# Side-chain choices in a minibinder against lactoylglutathione lyase

The target was a bacterial lactoylglutathione lyase, an enzyme of methylglyoxal detoxification.

Target sequence: MSKEINLEGYRLAHTMIRVKDLEASFNFYCKTLGMKVLRKTDYPEGKFTNAFIGYGLETESPCLELTHNWDQKEDYDKGNGWGHVCIETPDVYKACEDLEKLGVNITRKPGPMKHGTRVIAFCEDPDGYKVELNEPIKV

Starting minibinder, 93 residues: GFSFEKIAYLVDNGTPEEVAKYLIKYIKEEFGDETFEKEYKKLSKEEQKAVVKSFIKQSKNNPKPKTLRKAAELFLMVFWNFVLRGPEALKSQ

Co-folded model of the target and the binder:
């Protein structure tokens, strides 16, 4: 007897974060880190905007959903359970050098992982969400 | 209804205005996105034409969009990148 879900067509589509200032997020993820804005929609009845950003089309690669509540005045409480999102870059040392010149907070300097050889670093986005920079996975 | 064959035909044989009209209607109806049309109409006629021509040029690159949904996503991406980064974004590749 087999009881399995048909998983054809499943994929990780996006991860959502709430952002206080959508323009600041666009400057960080799009202007500085090269993502494209894929879709942006206002919801006046709920007083919020969603924007989807990423490196490929929404149906072709995972993306980040930014949710901006229009009345949000305070920083969001991110809790103790949030980790990070990761952006691959060919040269993590160079990326961090460039980001520091642009005023991005590097919270962990580039270097190899404790249990591996892949170079990683961490920085913060405008809302304080951790962003990992990592070498591409070898294939 | 909407079809990929119709947008492919318009990209090859239609005017920029015809291409935009078709995609705007699709985006409104299938995405439920009321924001895009409003923001698109804020562009001058010259800017609208430039965005559509950039979309047309990019739609012929590899990989080409092979469905109407992906064509619409490309059009949205070209538009929002132009609006948020300025006209120089239309010249990238």
């Amino acid at each position: 007897m087999s009881k399995e879900i048909n998983l054809e067509g499943y994929r990780l589509a996006h991860t959502m974060i709430r952002v206080k200032d959508l323009e600041a997020s666009f400057n960080f993820y799009c202007k500085t880190l090269g993502m494209k804005v894929l879709r942006k929609t206002d919801y006046p009845e709920g007083k919020f905007t969603n924007a989807f950003i990423g490196y490929g089309l929404e149906t072709e690669s995972p993306c980040l959903e930014l949710t901006h509540n229009w009345d949000q005045k305070e920083d969001y409480d991110k809790g103790n359970g949030w980790g990070h999102v990761c952006i691959e870059t060919p040269d993590v040392y160079k990326a961090c050098e460039d980001l520091e010149k642009l005023g991005v907070n590097i919270t962990r300097k580039p270097g190899p992982m404790k249990h591996g050889t892949r170079v990683i670093a961490f920085c913060e986005d405008p809302d304080g969400y951790k962003v990992e920079l990592n070498e591409p996975i070898k294939v | 209804g909407f079809s990929f064959e119709k947008i492919a035909y318009l990209v090859d044989n239609g005017t920029p205005e015809e291409v935009a009209k078709y995609l705007i209607k699709y985006i409104k109806e299938e995405f439920g996105d009321e924001t895009f049309e409003k923001e698109y109409k804020k562009l001058s006629k010259e800017e609208q034409k430039a965005v559509v021509k950039s979309f047309i040029k990019q739609s012929k690159n590899n990989p080409k969009p092979k469905t109407l949904r992906k064509a619409a996503e490309l059009f949205l991406m070209v538009f929002w990148n132009f609006v948020l980064r300025g006209p120089e974004a239309l010249k990238s590749q």

The target's site centred on a strand running from Lys36 to Asp42. It also included a helix bearing Phe26, Cys30 and Lys31, and an acidic loop from Leu57 to Glu60. The binder met this surface mainly through its fifth helix.

All structures and binding outcomes here were computed rather than measured. Each mutant of the binder was made from the baseline, the best design so far, and compared with it.

## 1. Leu76Gln

Leu76, in the binder's fifth helix, rested against target Arg39. In the Leu76Gln variant, predicted recognition of the target was intact, and the baseline stayed. Glutamine only grazed target Leu38 and Arg39, while binder Phe31 and Glu73 lost some packing. The leucine contact apparently contributed little.

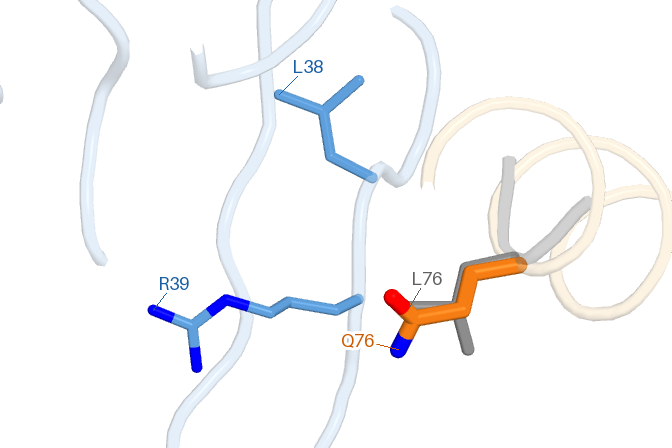
Leu76Gln beside target Leu38 and Arg39, with the old side chain gray, the new one orange and target residues blue. Here and below, any dashes link polar atoms that lie close in one sampled model; the text counts only contacts that most of the models share.

## 2. Trp80Gln

Trp80, also in the fifth helix, lay across target Val37, Arg39 and Lys40. With Trp80Gln, the binder was predicted to bind far more loosely, and the mutation was dropped. No reliable pose emerged. Glutamine probably could not replace the broad ring covering the valine and the aliphatic stems of the basic residues.

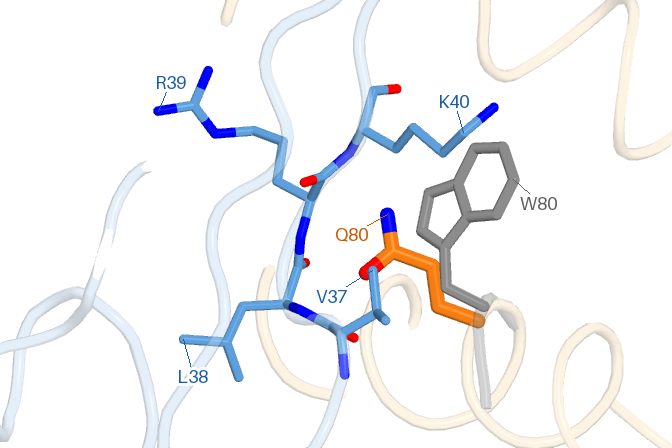
Trp80Gln laid onto the baseline pose, with target Val37, Leu38, Arg39 and Lys40.

## 3. Leu76Ala

This mutation shortened the binder leucine that touched target Arg39. Following Leu76Ala, the modelled complex was about equally stable, leaving the baseline unchanged. Alanine merely brushed target Leu38, suggesting that this position did not need bulk.

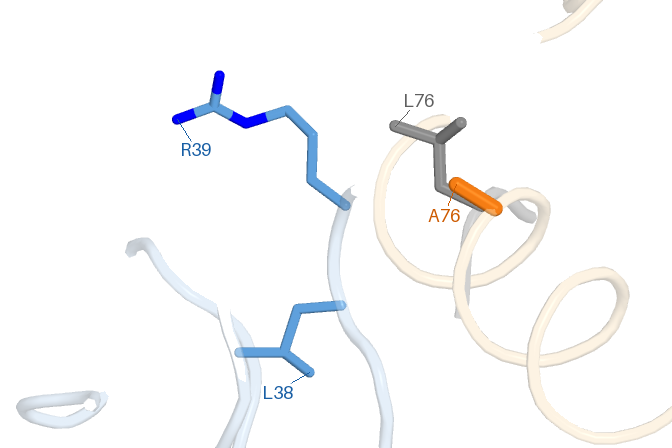
Leu76Ala with target Leu38 and Arg39.

## 4. Trp80Glu

Glutamate replaced the binder tryptophan covering target Val37, Arg39 and Lys40. The call for Trp80Glu was that predicted binding was sharply down, so tryptophan stayed. The mutant could not be placed with confidence. Any attraction to the nearby positive charges seemed a poor substitute for aromatic packing.

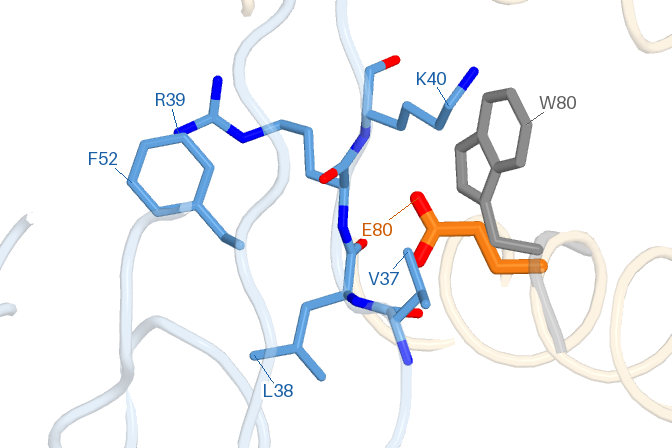
Trp80Glu laid onto the baseline pose, with target Val37 to Lys40 and Phe52.

## 5. Arg69Trp

Arg69, in the binder's fifth helix, skimmed target Glu58 and Thr59. In the Arg69Trp variant, computed recognition was essentially unchanged, and the baseline stood. Tryptophan scarcely reached target Thr59, and binder Phe31 and Asp33 lost their strand contacts. The position was probably too peripheral to bury a large ring.

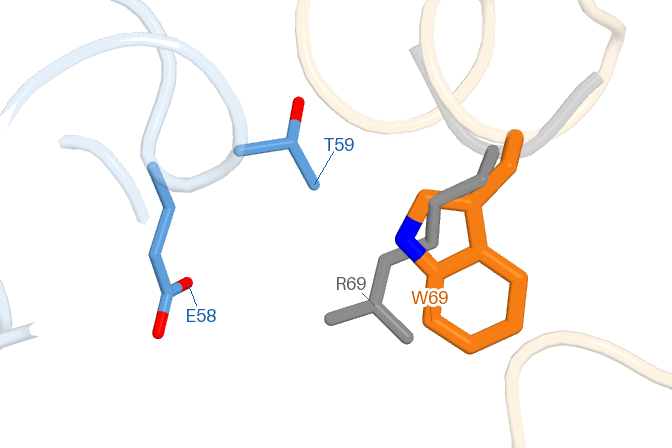
Arg69Trp with target Glu58 and Thr59.

## 6. Leu76Tyr

An aromatic side chain replaced the binder leucine next to target Arg39. With Leu76Tyr, the binder was expected to hold the target much more loosely, and the mutant was set aside. Its pose was uncertain. Since glutamine and alanine were tolerated, the rigid ring may have been too large for the space.

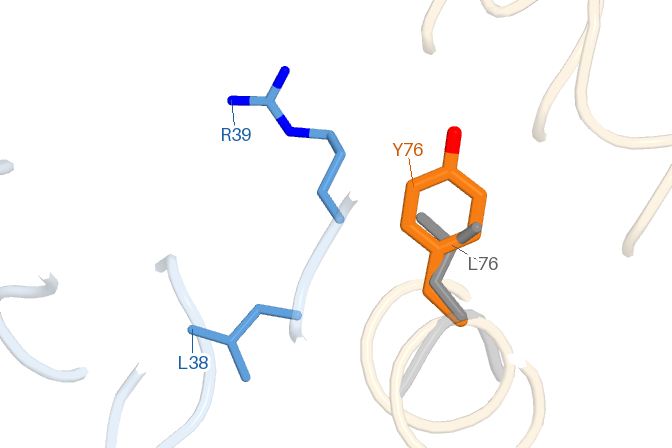
Leu76Tyr with target Leu38 and Arg39.

## 7. Phe4Tyr

Phe4, in the binder's first helix, had no consistent contact with the target. Following Phe4Tyr, the complex was predicted to be more stable, and this mutant became the baseline. Tyrosine added a hydroxyl but no lasting target contact, so the interface did not explain the gain.

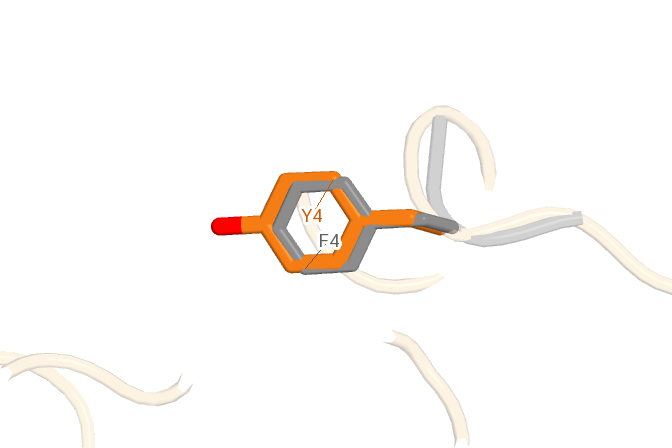
Phe4Tyr, with no target residue close enough to draw.

## 8. Asp33Leu

Asp33, in a binder loop, touched and hydrogen-bonded to target Thr41. For Asp33Leu, predicted binding was down, and aspartate was kept. Leucine, whose side chain cannot hydrogen-bond, only brushed target Arg39 and Thr41. Binder Thr35 lost its hold on target Thr41 and Asp42, and binder Glu39 came near the like-charged Asp42. The aspartate probably helped position this whole edge.

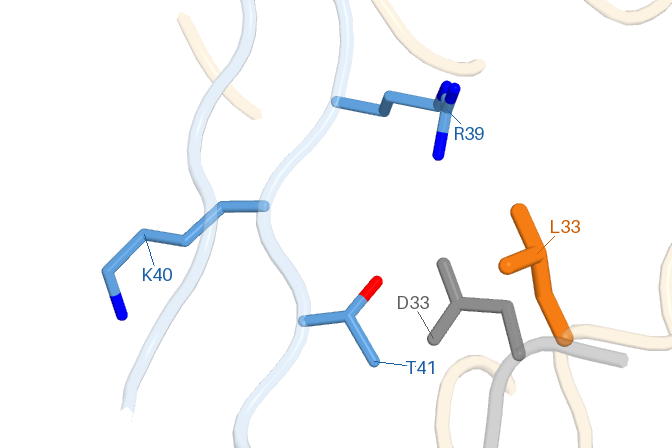
Asp33Leu with target Arg39, Lys40 and Thr41.

## 9. Ala50Leu and Leu76Gln

Ala50, in the binder's fourth helix, made no regular target contact, while Leu76 now only grazed target Val37, Leu38 and Arg39. In the double variant, predicted recognition was poorer, and neither mutation was kept. Leu50 stayed off the interface, Gln76 made marginal contact, and binder Phe31 and Glu73 lost some packing. The earlier tolerance of Leu76Gln cast suspicion on Ala50Leu, but that mutation was never tested alone.

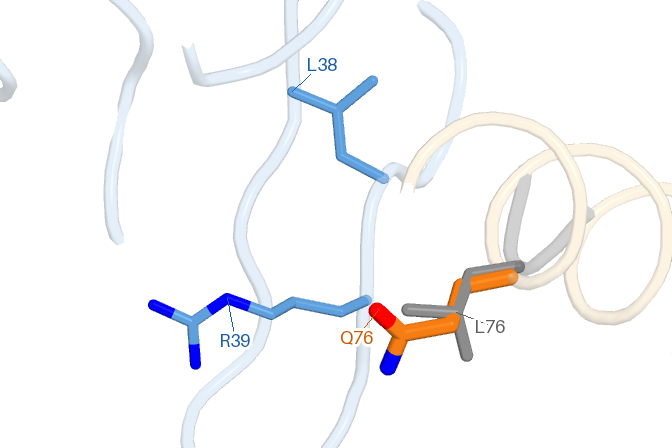
Leu76Gln with target Leu38 and Arg39.

## 10. Arg85Phe

Arg85, in the binder's fifth helix, held its positive charge close to target Lys36. With Arg85Phe, the binder was predicted to bind far more tightly, giving a new baseline that also retained Tyr4. Phenylalanine settled against Cys30 and Lys31 in the target's helix. It likely helped both by removing repulsion and by adding nonpolar packing.

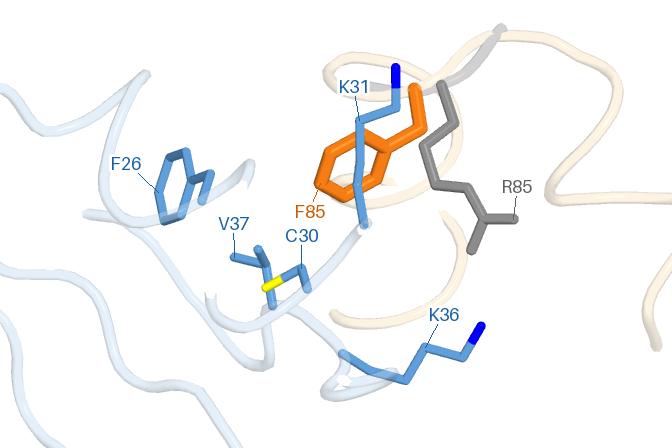
Arg85Phe with target Phe26, Cys30, Lys31, Lys36 and Val37.

## 11. Asn81Asp and Leu84Glu

In the binder's fifth helix, Asn81 touched target Lys36 and hydrogen-bonded to the backbone of target Val37, while Leu84 lay against target Phe26 and Val37. Following both mutations, the modelled complex was far less stable, and the pair was discarded.

Asp81 formed a salt bridge with target Lys36, and Glu84 another with target Lys40. However, the backbone bond and leucine's packing against the valine disappeared, and Glu84 approached the negative target Glu23. The salt bridges probably could not repay these costs, although the blame could not be divided between the mutations.

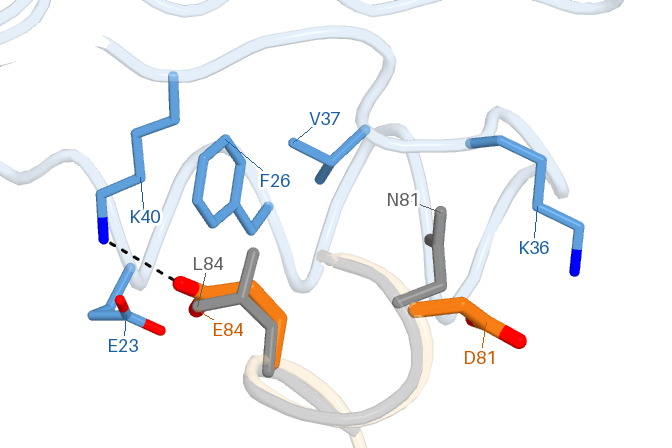
Asn81Asp and Leu84Glu with target Glu23, Phe26, Lys36, Val37 and Lys40.

## 12. Pro65Ile and Leu76Asn

Pro65, in a binder loop, had no persistent target contact, and Leu76 lightly touched target Leu38 and Arg39. The call for this pair was that predicted binding was up, and both mutations entered the baseline. Asn76 packed against target Arg39, while target Leu57 was grazed by Ile65 and newly contacted by binder Lys70. A compact polar residue may have suited the strand, or the loop may have settled differently without proline; neither effect was isolated.

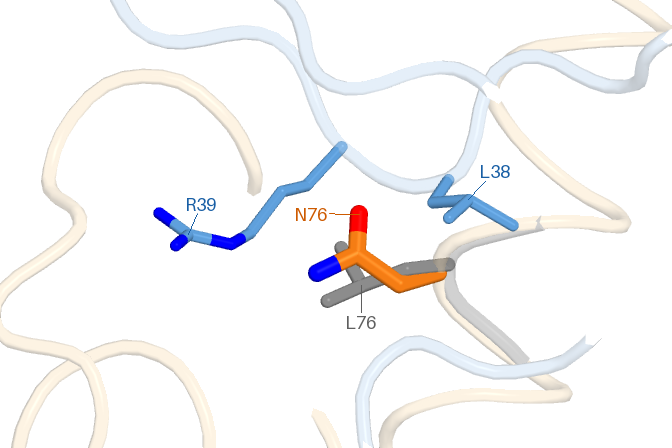
Leu76Asn with target Leu38 and Arg39.

## 13. Lys6Glu

Lys6, in the binder's first helix, lay outside the interface. In the Lys6Glu variant, predicted recognition was intact, and the baseline did not change. Glutamate also stayed clear of the target, presumably too distant for the charge reversal to matter.

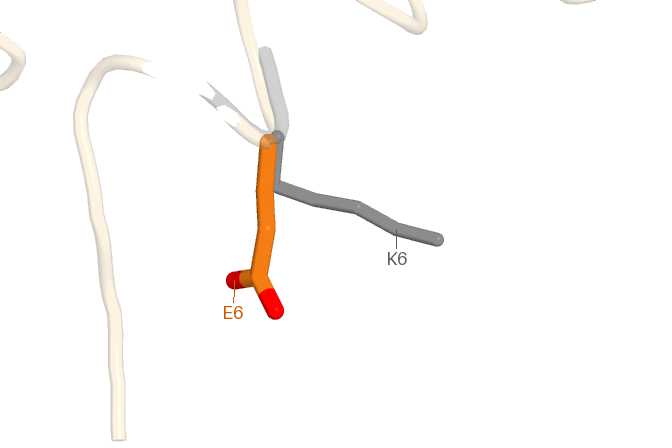
Lys6Glu, with no target residue near enough to show.

## 14. Asp33Glu and Glu73Asp

Binder Asp33 hydrogen-bonded to target Thr41. Glu73, in the binder's fifth helix, lay along target Leu57 to Thr59, bonding to the backbone of Glu58 and Thr59 and to the Thr59 side chain. With both mutations, the binder was predicted to bind more loosely, and neither was retained.

Both positions lost their hydrogen bonds, though binder Arg69 gained a salt bridge with target Glu58. Since charge was conserved, side-chain length probably mattered at one or both positions.

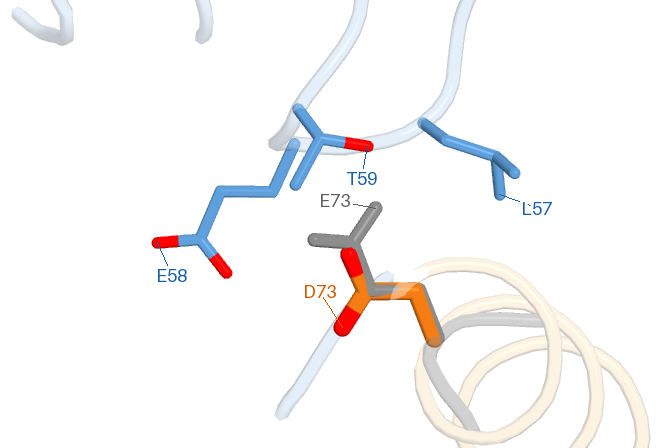
Glu73Asp with target Leu57, Glu58 and Thr59.

## 15. Asn81Phe

Binder Asn81 contacted target Lys36 and Val37 and bonded to the latter's backbone. Following Asn81Phe, the computed complex was much less stable, so asparagine remained. Phenylalanine kept only the contact with target Lys36. Like aspartate earlier, it lacked the amide, suggesting that the backbone hydrogen bond was important.

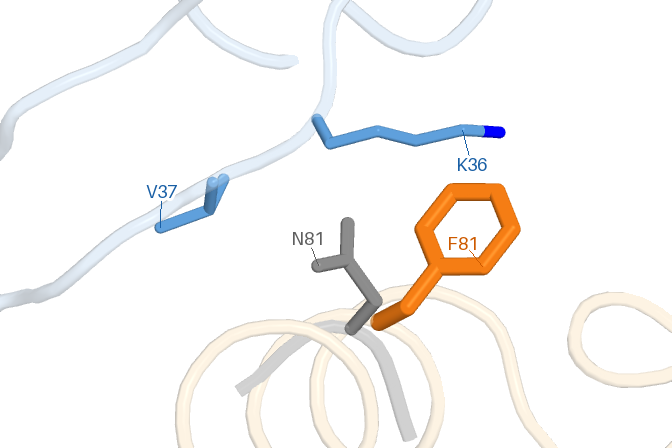
Asn81Phe with target Lys36 and Val37.

## 16. Glu73Arg

Binder Glu73 hydrogen-bonded to the target's loop despite sitting near the like-charged target Glu58. For Glu73Arg, predicted binding was steeply down, and the baseline held. Arginine made a salt bridge with that glutamate but lost the hydrogen bonds and approached the positive target Arg39. Binder Lys70 also lost its packing against the loop. Well-placed hydrogen bonds seemed worth more than pairing with one nearby charge.

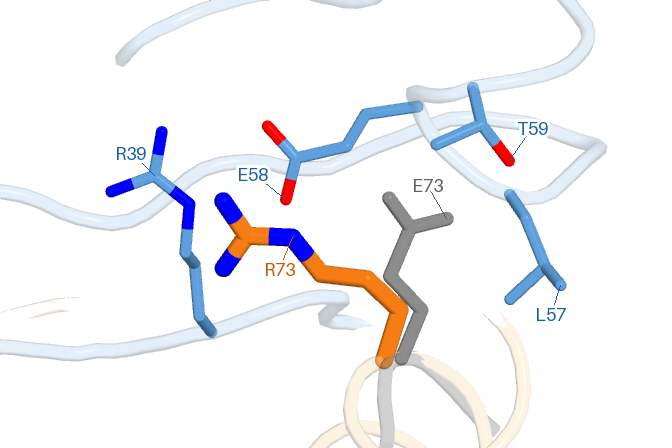
Glu73Arg with target Arg39, Leu57, Glu58 and Thr59.

## What the target wants from a binder

The best design carried Phe4Tyr, Pro65Ile, Leu76Asn and Arg85Phe. Its interface was confidently modelled, and its predicted binding was far better than that of the start.

Final sequence: GFSYEKIAYLVDNGTPEEVAKYLIKYIKEEFGDETFEKEYKKLSKEEQKAVVKSFIKQSKNNPKIKTLRKAAELFNMVFWNFVLFGPEALKSQ

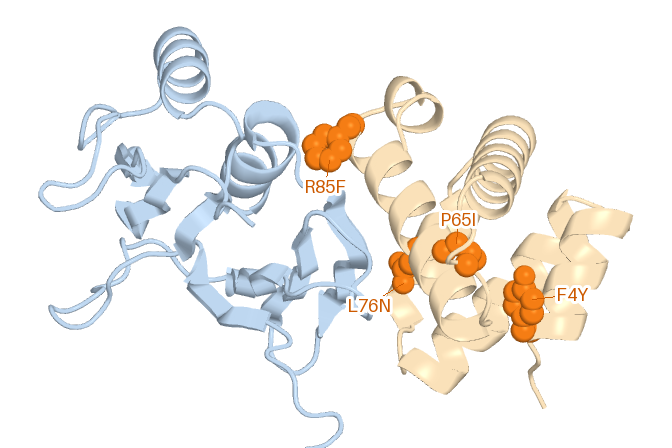
The final complex, with the target pale blue, the binder pale orange and side chains that differ from the start as orange spheres.

The predictions favored a nonpolar face on the binder's fifth helix: Trp80 across the target's strand, Leu84 against target Phe26 and Val37, and Phe85 reaching those same residues plus target Cys30 and Lys31. Around it they favored polar side chains of suitable reach, with Asn81 bonding to the target's Val37 backbone, Glu73 to its loop and Asp33 to its Thr41. Binder Thr35, Lys70 and Met77 also made contacts but were never varied. Small or medium residues suited position 76.

The predictions disfavored replacing Trp80 with a smaller polar residue, placing an aromatic ring at binder position 76 or 81, and leaving a positive charge at 85 beside target Lys36. They also disfavored mutants that gained salt bridges at the expense of backbone hydrogen bonds or nonpolar packing.